# Side-chain swaps in a minibinder against an AbiEii/AbiGii family protein

The target is a bacterial nucleotidyl transferase of the AbiEii/AbiGii toxin family.

Target sequence: MPELRFGEILRVLTDHEVRFVVIGAIAAIAQGYPLTTQDIDITPARDPDNLERLAAALQELEARLRVPADEQGVEFPIDAQMLGNADMWTLRTPYGDLDVSYVPSGTGGYADLRRDARTETIEGVEVFIASLADIIRSKEAAGRVKDQAQLPALRRTLELLRERERRAQE

Starting minibinder, 63 residues: MTDAELEAILTARVARLEQAIRASKKAGDPETFRRVYQRYIAVYAQLQEVRARRRLERRRRGQ

Backbone model:
């Protein structure tokens, strides 16, 4: 049976006990943002033990560097030292694209995002996702044209989520 | 400099950095690989921002 491809990425990360928060479009979609995507963005913890776990997961995923001129991606040495030496990684796997950002704009990284992270089941895998408030905070700080275009819909989605949660508690 | 000219410059820089990534991997030089990759990420982000600006400019002209 064919499986949704990004679910395999989440499963492998979780099976290797990587500590991470899902951010970006998938985190927003899980909270009601009206969009579809196949790309996964994560913020993992950057401590040495977690970088070892992340390296093992990325090796199993056969991750390669995503570059426009090479649809298969470029092999690189996947180890904890290498992974810790860049602030972000744009990767391609047989299951889809994966972006790693240790310190998204306007955030303090994993520990910061984890505080208000929500637990959601995505493609059968239980993961932490960044709160809409933190996603909005990060996009406000980044200020890219794409981010500014997304902010009104994200703010509306947050209002609707908070209203729904208030009504459910009444 | 126009955003069209900037896009062309950044596109060429991205292509050169992609070749440098391959060359540093082939040479087995992980320190050069890390430096080139960091620069590639930064330049590619600049290119994506220029592309987004150009898309917005086309919409403003009633495209």
């Amino acid at each position: 049976m064919p499986e949704l491809r990004f679910g395999e990425i989440l499963r492998v990360l979780t099976d290797h006990e990587v500590r991470f928060v899902v951010i970006g479009a998938i985190a927003a979609i899980a909270q009601g943002y009206p969009l579809t995507t196949q790309d996964i963005d994560i913020t993992p913890a950057r401590d040495p033990d977690n970088l070892e776990r992340l390296a093992a997961a990325l090796q199993e995923l056969e991750a390669r560097l995503r570059v426009p001129a090479d649809e298969q991606g470029v092999e690189f040495p996947i180890d904890a030292q290498m992974l810790g030496n860049a602030d972000m990684w744009t990767l391609r796997t047989p299951y889809g694209d994966l972006d790693v950002s240790y310190v998204p704009s306007g955030t303090g990284g994993y520990a910061d995002l984890r505080r208000d992270a929500r637990t959601e089941t995505i493609e059968g895998v239980e993961v932490f996702i960044a709160s809409l408030a933190d996603i909005i905070r990060s996009k406000e700080a980044a200020g890219r044209v794409k981010d500014q275009a997304q902010l009104p819909a994200l703010r509306r989605t947050l209002e609707l989520l908070r209203e729904r949660e208030r009504r459910a508690q009444e | 400099m126009t955003d069209a000219e900037l896009e062309a410059i950044l596109t060429a820089r991205v292509a050169r950095l992609e070749q440098a990534i391959r060359a540093s991997k082939k040479a087995g030089d992980p320190e050069t690989f890390r430096r080139v990759y960091q620069r590639y990420i930064a330049v590619y982000a600049q290119l994506q921002e220029v592309r987004a600006r150009r898309r917005l400019e086309r919409r403003r002209r009633g495209q």

The site on the target comprises loop residues between L65 and P77, a stretch from M82 to T90 that runs from helix through loop to strand, and R144 and V145. The binder faces it with two helices. All structures and binding effects here are computed rather than measured. Each step makes one swap in the running best, initially the starting design, and is judged against it.

## Step 1: F33Y

How would you characterise the binding outcome of F33Y?

Prediction: Severely impaired binding. In the binder's second helix, F33 rests against target L65, F76 and M82. Tyrosine adds only a hydroxyl, yet no reliable complex is modelled. These nonpolar neighbours may leave a polar group without room or a partner. F33 stays.

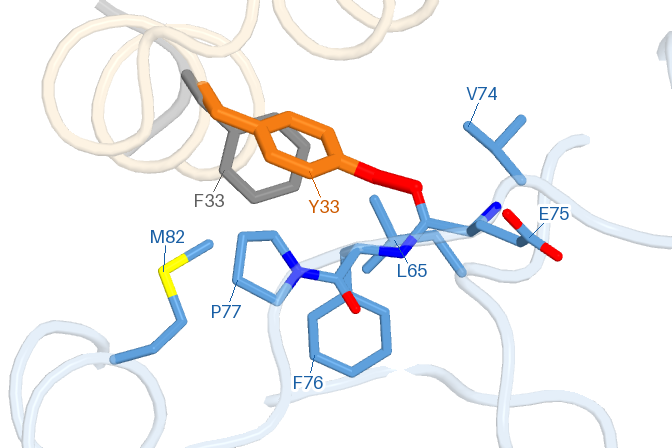
F33Y, with the old side chain gray, the new one orange and target residues, including L65, F76 and M82, blue. In every panel, a dashed line is a polar contact in that particular model; some don't hold up in repeat predictions, and the text doesn't count them.

## Step 2: Y37N

Is binding lower or higher after Y37N?

Prediction: Much lower. One turn further along, binder Y37 lies against target L65 and W89 and hydrogen-bonds to T90, including its backbone. With asparagine the binder cannot be placed confidently, probably because this short side chain cannot replace the ring and its distant hydroxyl. Y37 stays.

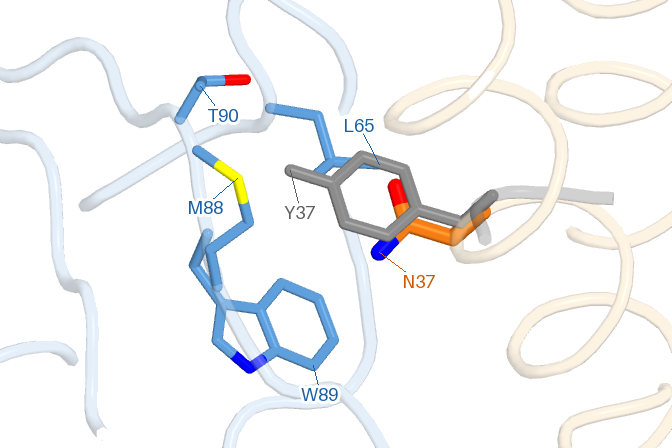
Y37N beside target L65, M88, W89 and T90.

## Step 3: P30L

Would P30L be a step backward for this binder?

Prediction: No, more like standing still. Binder P30, early in the second helix, only grazes target M82. Leucine makes fuller contact there, and binder Y37 picks up target A86, but the added packing brings no evident benefit. The swap is dropped.

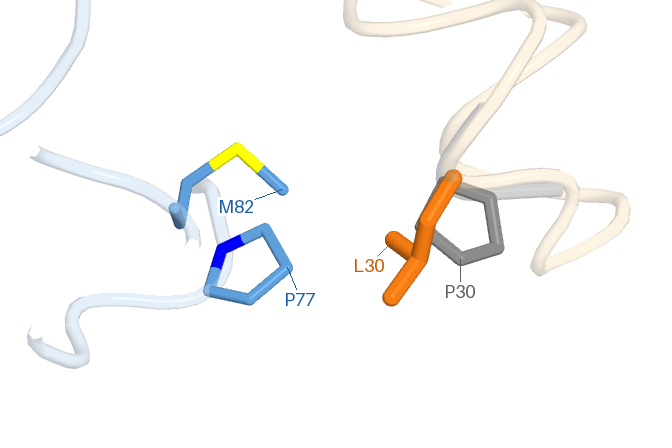
P30L near target P77 and M82.

## Step 4: Y40F

What is the binding outcome of Y40F?

Prediction: Improved binding. Binder Y40, in the second helix, lies against target V67 and P68 and hydrogen-bonds to the backbone of R66. Phenylalanine keeps the packing and gives up the bond, which may barely repay the cost of taking the hydroxyl out of water. Y40F joins the running best.

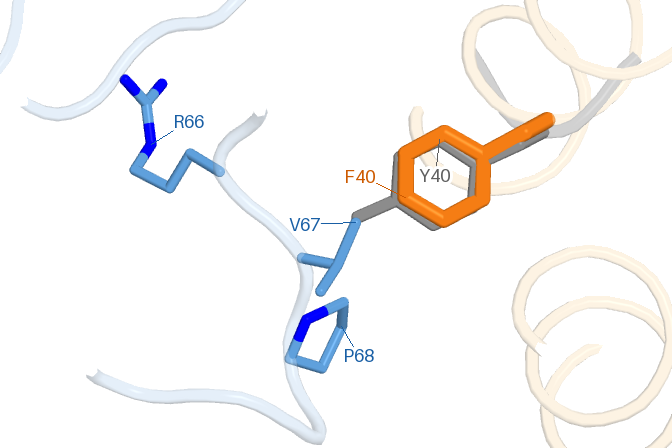
Y40F beside target R66, V67 and P68.

## Step 5: F33Y

With F40 now in the binder, is binding lower or higher after F33Y?

Prediction: Much lower again. Binder F33 here touches target W89 as well as L65, F76 and M82, while the tyrosine variant yields no trustworthy arrangement. The repeat supports the inference that this patch tolerates a hydroxyl poorly. F33 stays.

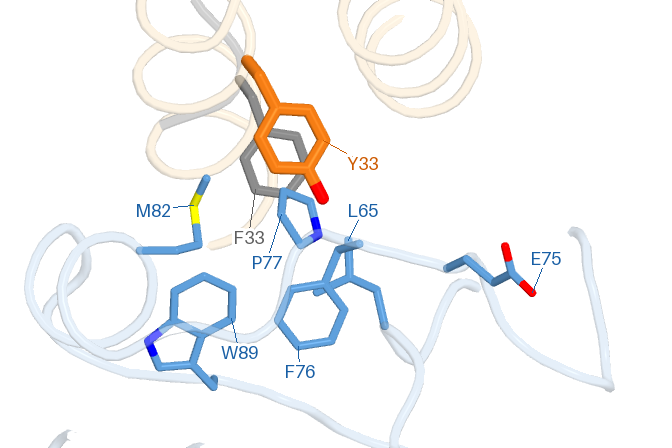
F33Y among target L65, F76, M82 and W89.

## Step 6: P30N

Would P30N set this binder back?

Prediction: No, it is a step forward. Asparagine settles against target M82, which proline only brushes. Leucine also reaches M82 without helping, so that contact alone does not explain the gain. P30N is carried forward.

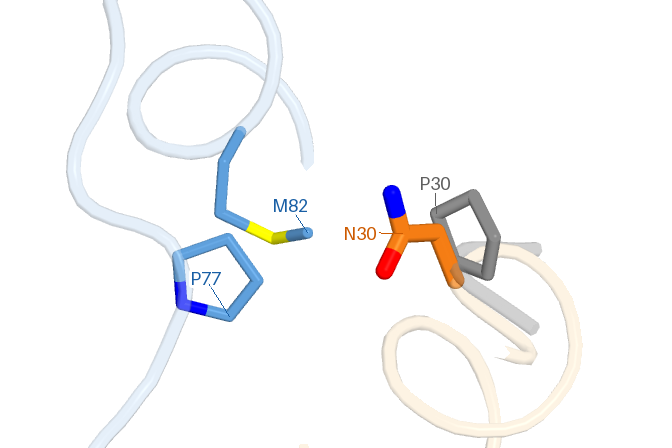
P30N near target P77 and M82.

## Step 7: K25L

How would you describe the effect of K25L on binding?

Prediction: Improved binding. In the binder's first helix, K25 lies against target E75, though the salt bridge they form in the starting design is absent from the running best. Leucine contacts target F76 instead. Covering that aromatic ring with a nonpolar side chain plausibly gains more than is lost. K25L is kept.

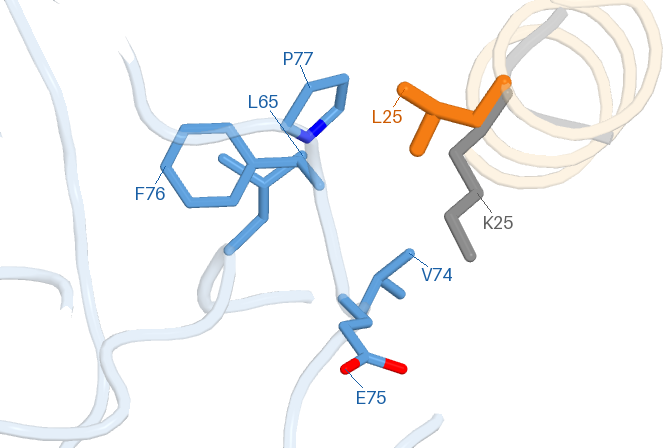
K25L with target residues including E75 and F76.

## Step 8: E18V

Does E18V leave binding lower or higher?

Prediction: Higher. Binder E18, in the first helix, touches target V67 and A69 and hydrogen-bonds to the A69 backbone. Valine keeps V67 and trades A69 for P68. A compact hydrophobic group probably suits these nonpolar loop residues better than a charged one. E18V enters the running best.

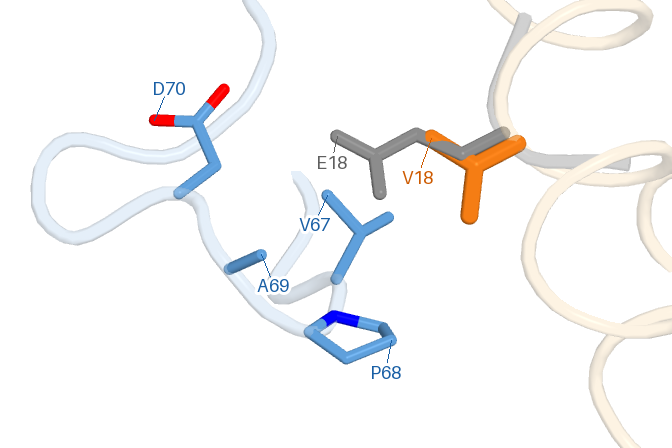
E18V beside target V67, P68, A69 and D70.

## Step 9: Q38I

Would Q38I be a step backward?

Prediction: No, the binder holds its ground. Its second-helix Q38 rests on target A86, whereas isoleucine only skims N85 and A86. Meanwhile binder N30 regains firm contact with target M82, which has loosened in the running best. These shifts may cancel or simply matter little. Q38 stays.

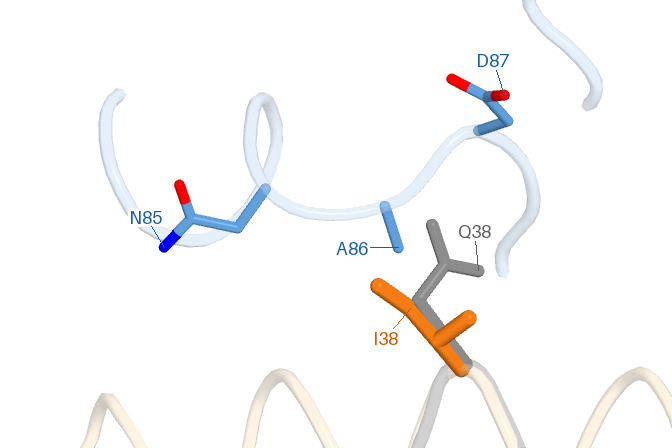
Q38I near target N85, A86 and D87.

## Step 10: F40Y

How would you characterise binding after F40Y?

Prediction: Essentially unchanged. Tyrosine restores the hydrogen bond to the backbone of target R66, and either ring lies against V67 and P68. The advantage of phenylalanine in step 4 therefore seems to depend on the rest of the binder. In neither setting does the hydroxyl offer a gain, and F40 stays.

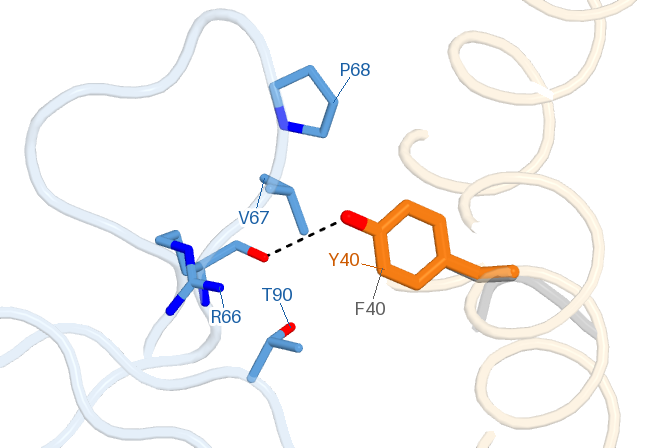
F40Y with target R66, V67, P68 and T90.

## Step 11: Y37M

Is binding lower or higher after Y37M?

Prediction: Lower. Methionine preserves the contacts with target L65 and A86 but loses W89 and the hydrogen bond to the T90 backbone. Binder F33 also slips away from target L65. Taken with Y37N, this suggests that the position needs tyrosine's ring, its hydroxyl or both, though neither swap separates them. Y37 stays.

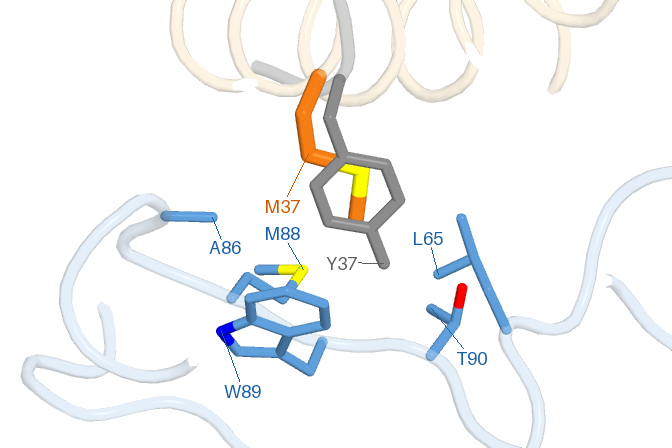
Y37M among target L65, A86, W89 and T90.

## Step 12: L56V

Would the binder lose ground with L56V?

Prediction: No, it stays about level. Late in the binder's second helix, leucine and valine both make only glancing contact with target V145, so a shorter side chain probably has little to lose. L56 remains.

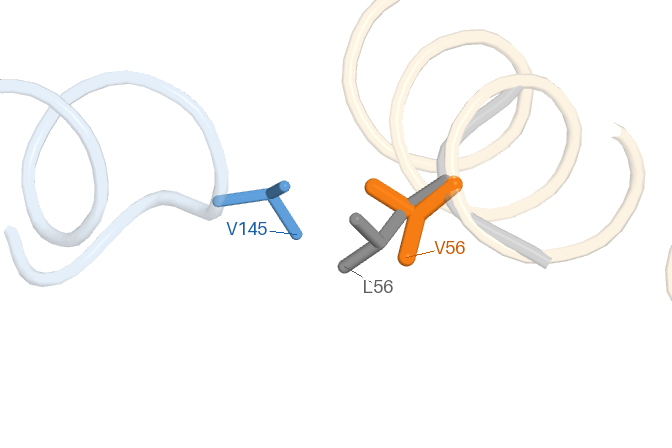
L56V near target V145.

## Step 13: N30S

What does N30S do to binding?

Prediction: Little or nothing. In the running best, N30 only brushes target M82, and serine has no lasting contact with the target. This further suggests that M82 packing is not behind the gain in step 6. N30 stays.

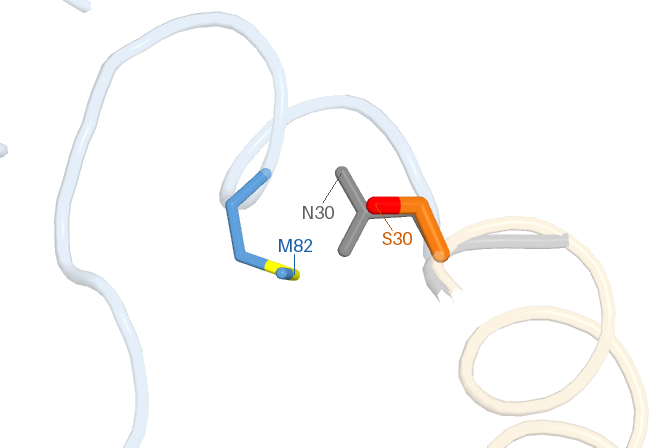
N30S near target M82.

## Step 14: R22K

Does binding fall or rise with R22K?

Prediction: Neither; it is essentially the same. From the binder's first helix, both arginine and lysine form a salt bridge with target D70, so either positive group appears to serve. Lysine also meets target V74, to no clear advantage. R22 is retained.

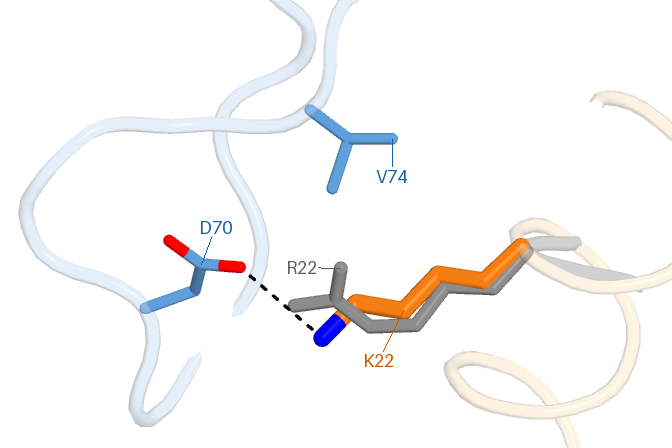
R22K beside target D70 and V74.

## Step 15: N30Y

Would N30Y be a step backward for this binder?

Prediction: No, more like standing still. Tyrosine lies against target P77 and M82, where asparagine just grazes M82. As with leucine, extra packing from this position does not seem to pay. N30 remains.

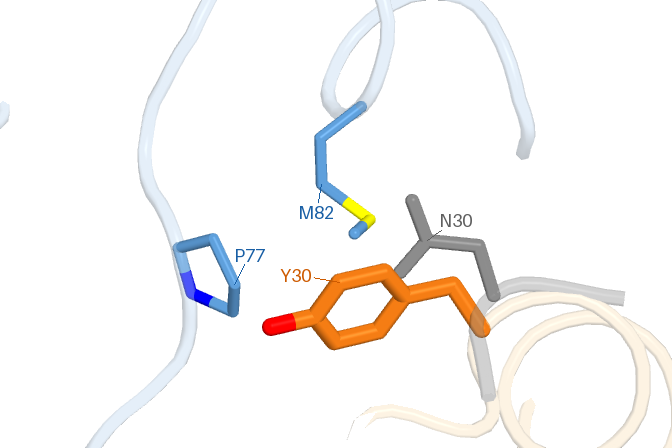
N30Y beside target P77 and M82.

## Step 16: E49D

How would you characterise the binding outcome of E49D?

Prediction: About unchanged. Binder E49, in the second helix, touches target R144 and V145 and hydrogen-bonds to the V145 backbone. The shorter aspartate keeps the V145 interactions and loses R144, which suggests that the R144 contact is dispensable. E49 stays.

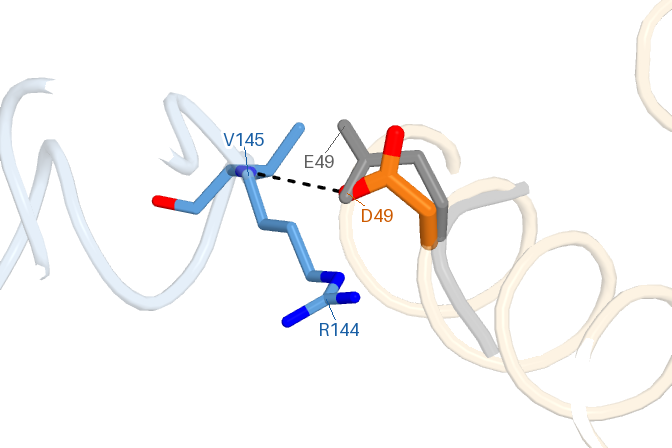
E49D beside target R144 and V145.

## The resulting design

The best design overall carries E18V, K25L, P30N and Y40F. It is predicted to bind far better than the start, and its interface is modelled with confidence.

Final sequence: MTDAELEAILTARVARLVQAIRASLKAGDNETFRRVYQRFIAVYAQLQEVRARRRLERRRRGQ

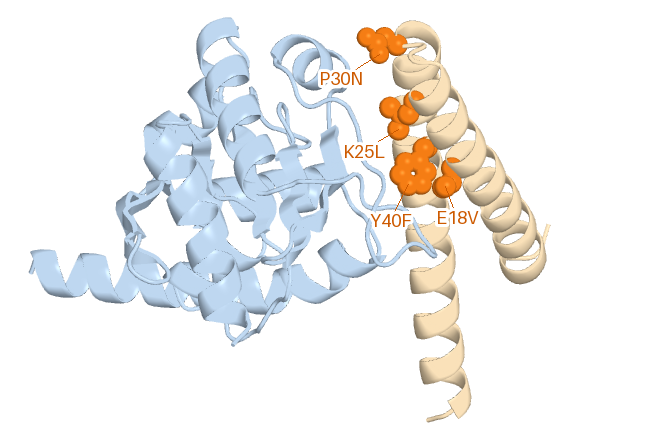
The whole final complex, with the target pale blue, the binder pale orange and side chains that differ from the start as orange spheres.

## What this target wants from a binder

The predictions favor an aromatic core on the binder's second helix: phenylalanine at 33 against target L65, M82 and W89, and tyrosine at 37 reaching the backbone of target T90. At binder position 40, phenylalanine on target V67 and P68 matches or beats tyrosine.

On the first helix, they favor nonpolar side chains over the original charged ones at 18 and 25, with valine against target V67 and P68 and leucine against target F76. Either arginine or lysine at 22 can pair with target D70.

The edges look more tolerant. At binder position 30, asparagine outperforms proline, and serine and tyrosine do about as well as asparagine. The swaps tried at 38, 49 and 56 change little.

Above all, the predictions argue against adding a hydroxyl to binder F33 or replacing binder Y37 with asparagine or methionine. They also caution against assuming that an extra contact or hydrogen bond makes a better design.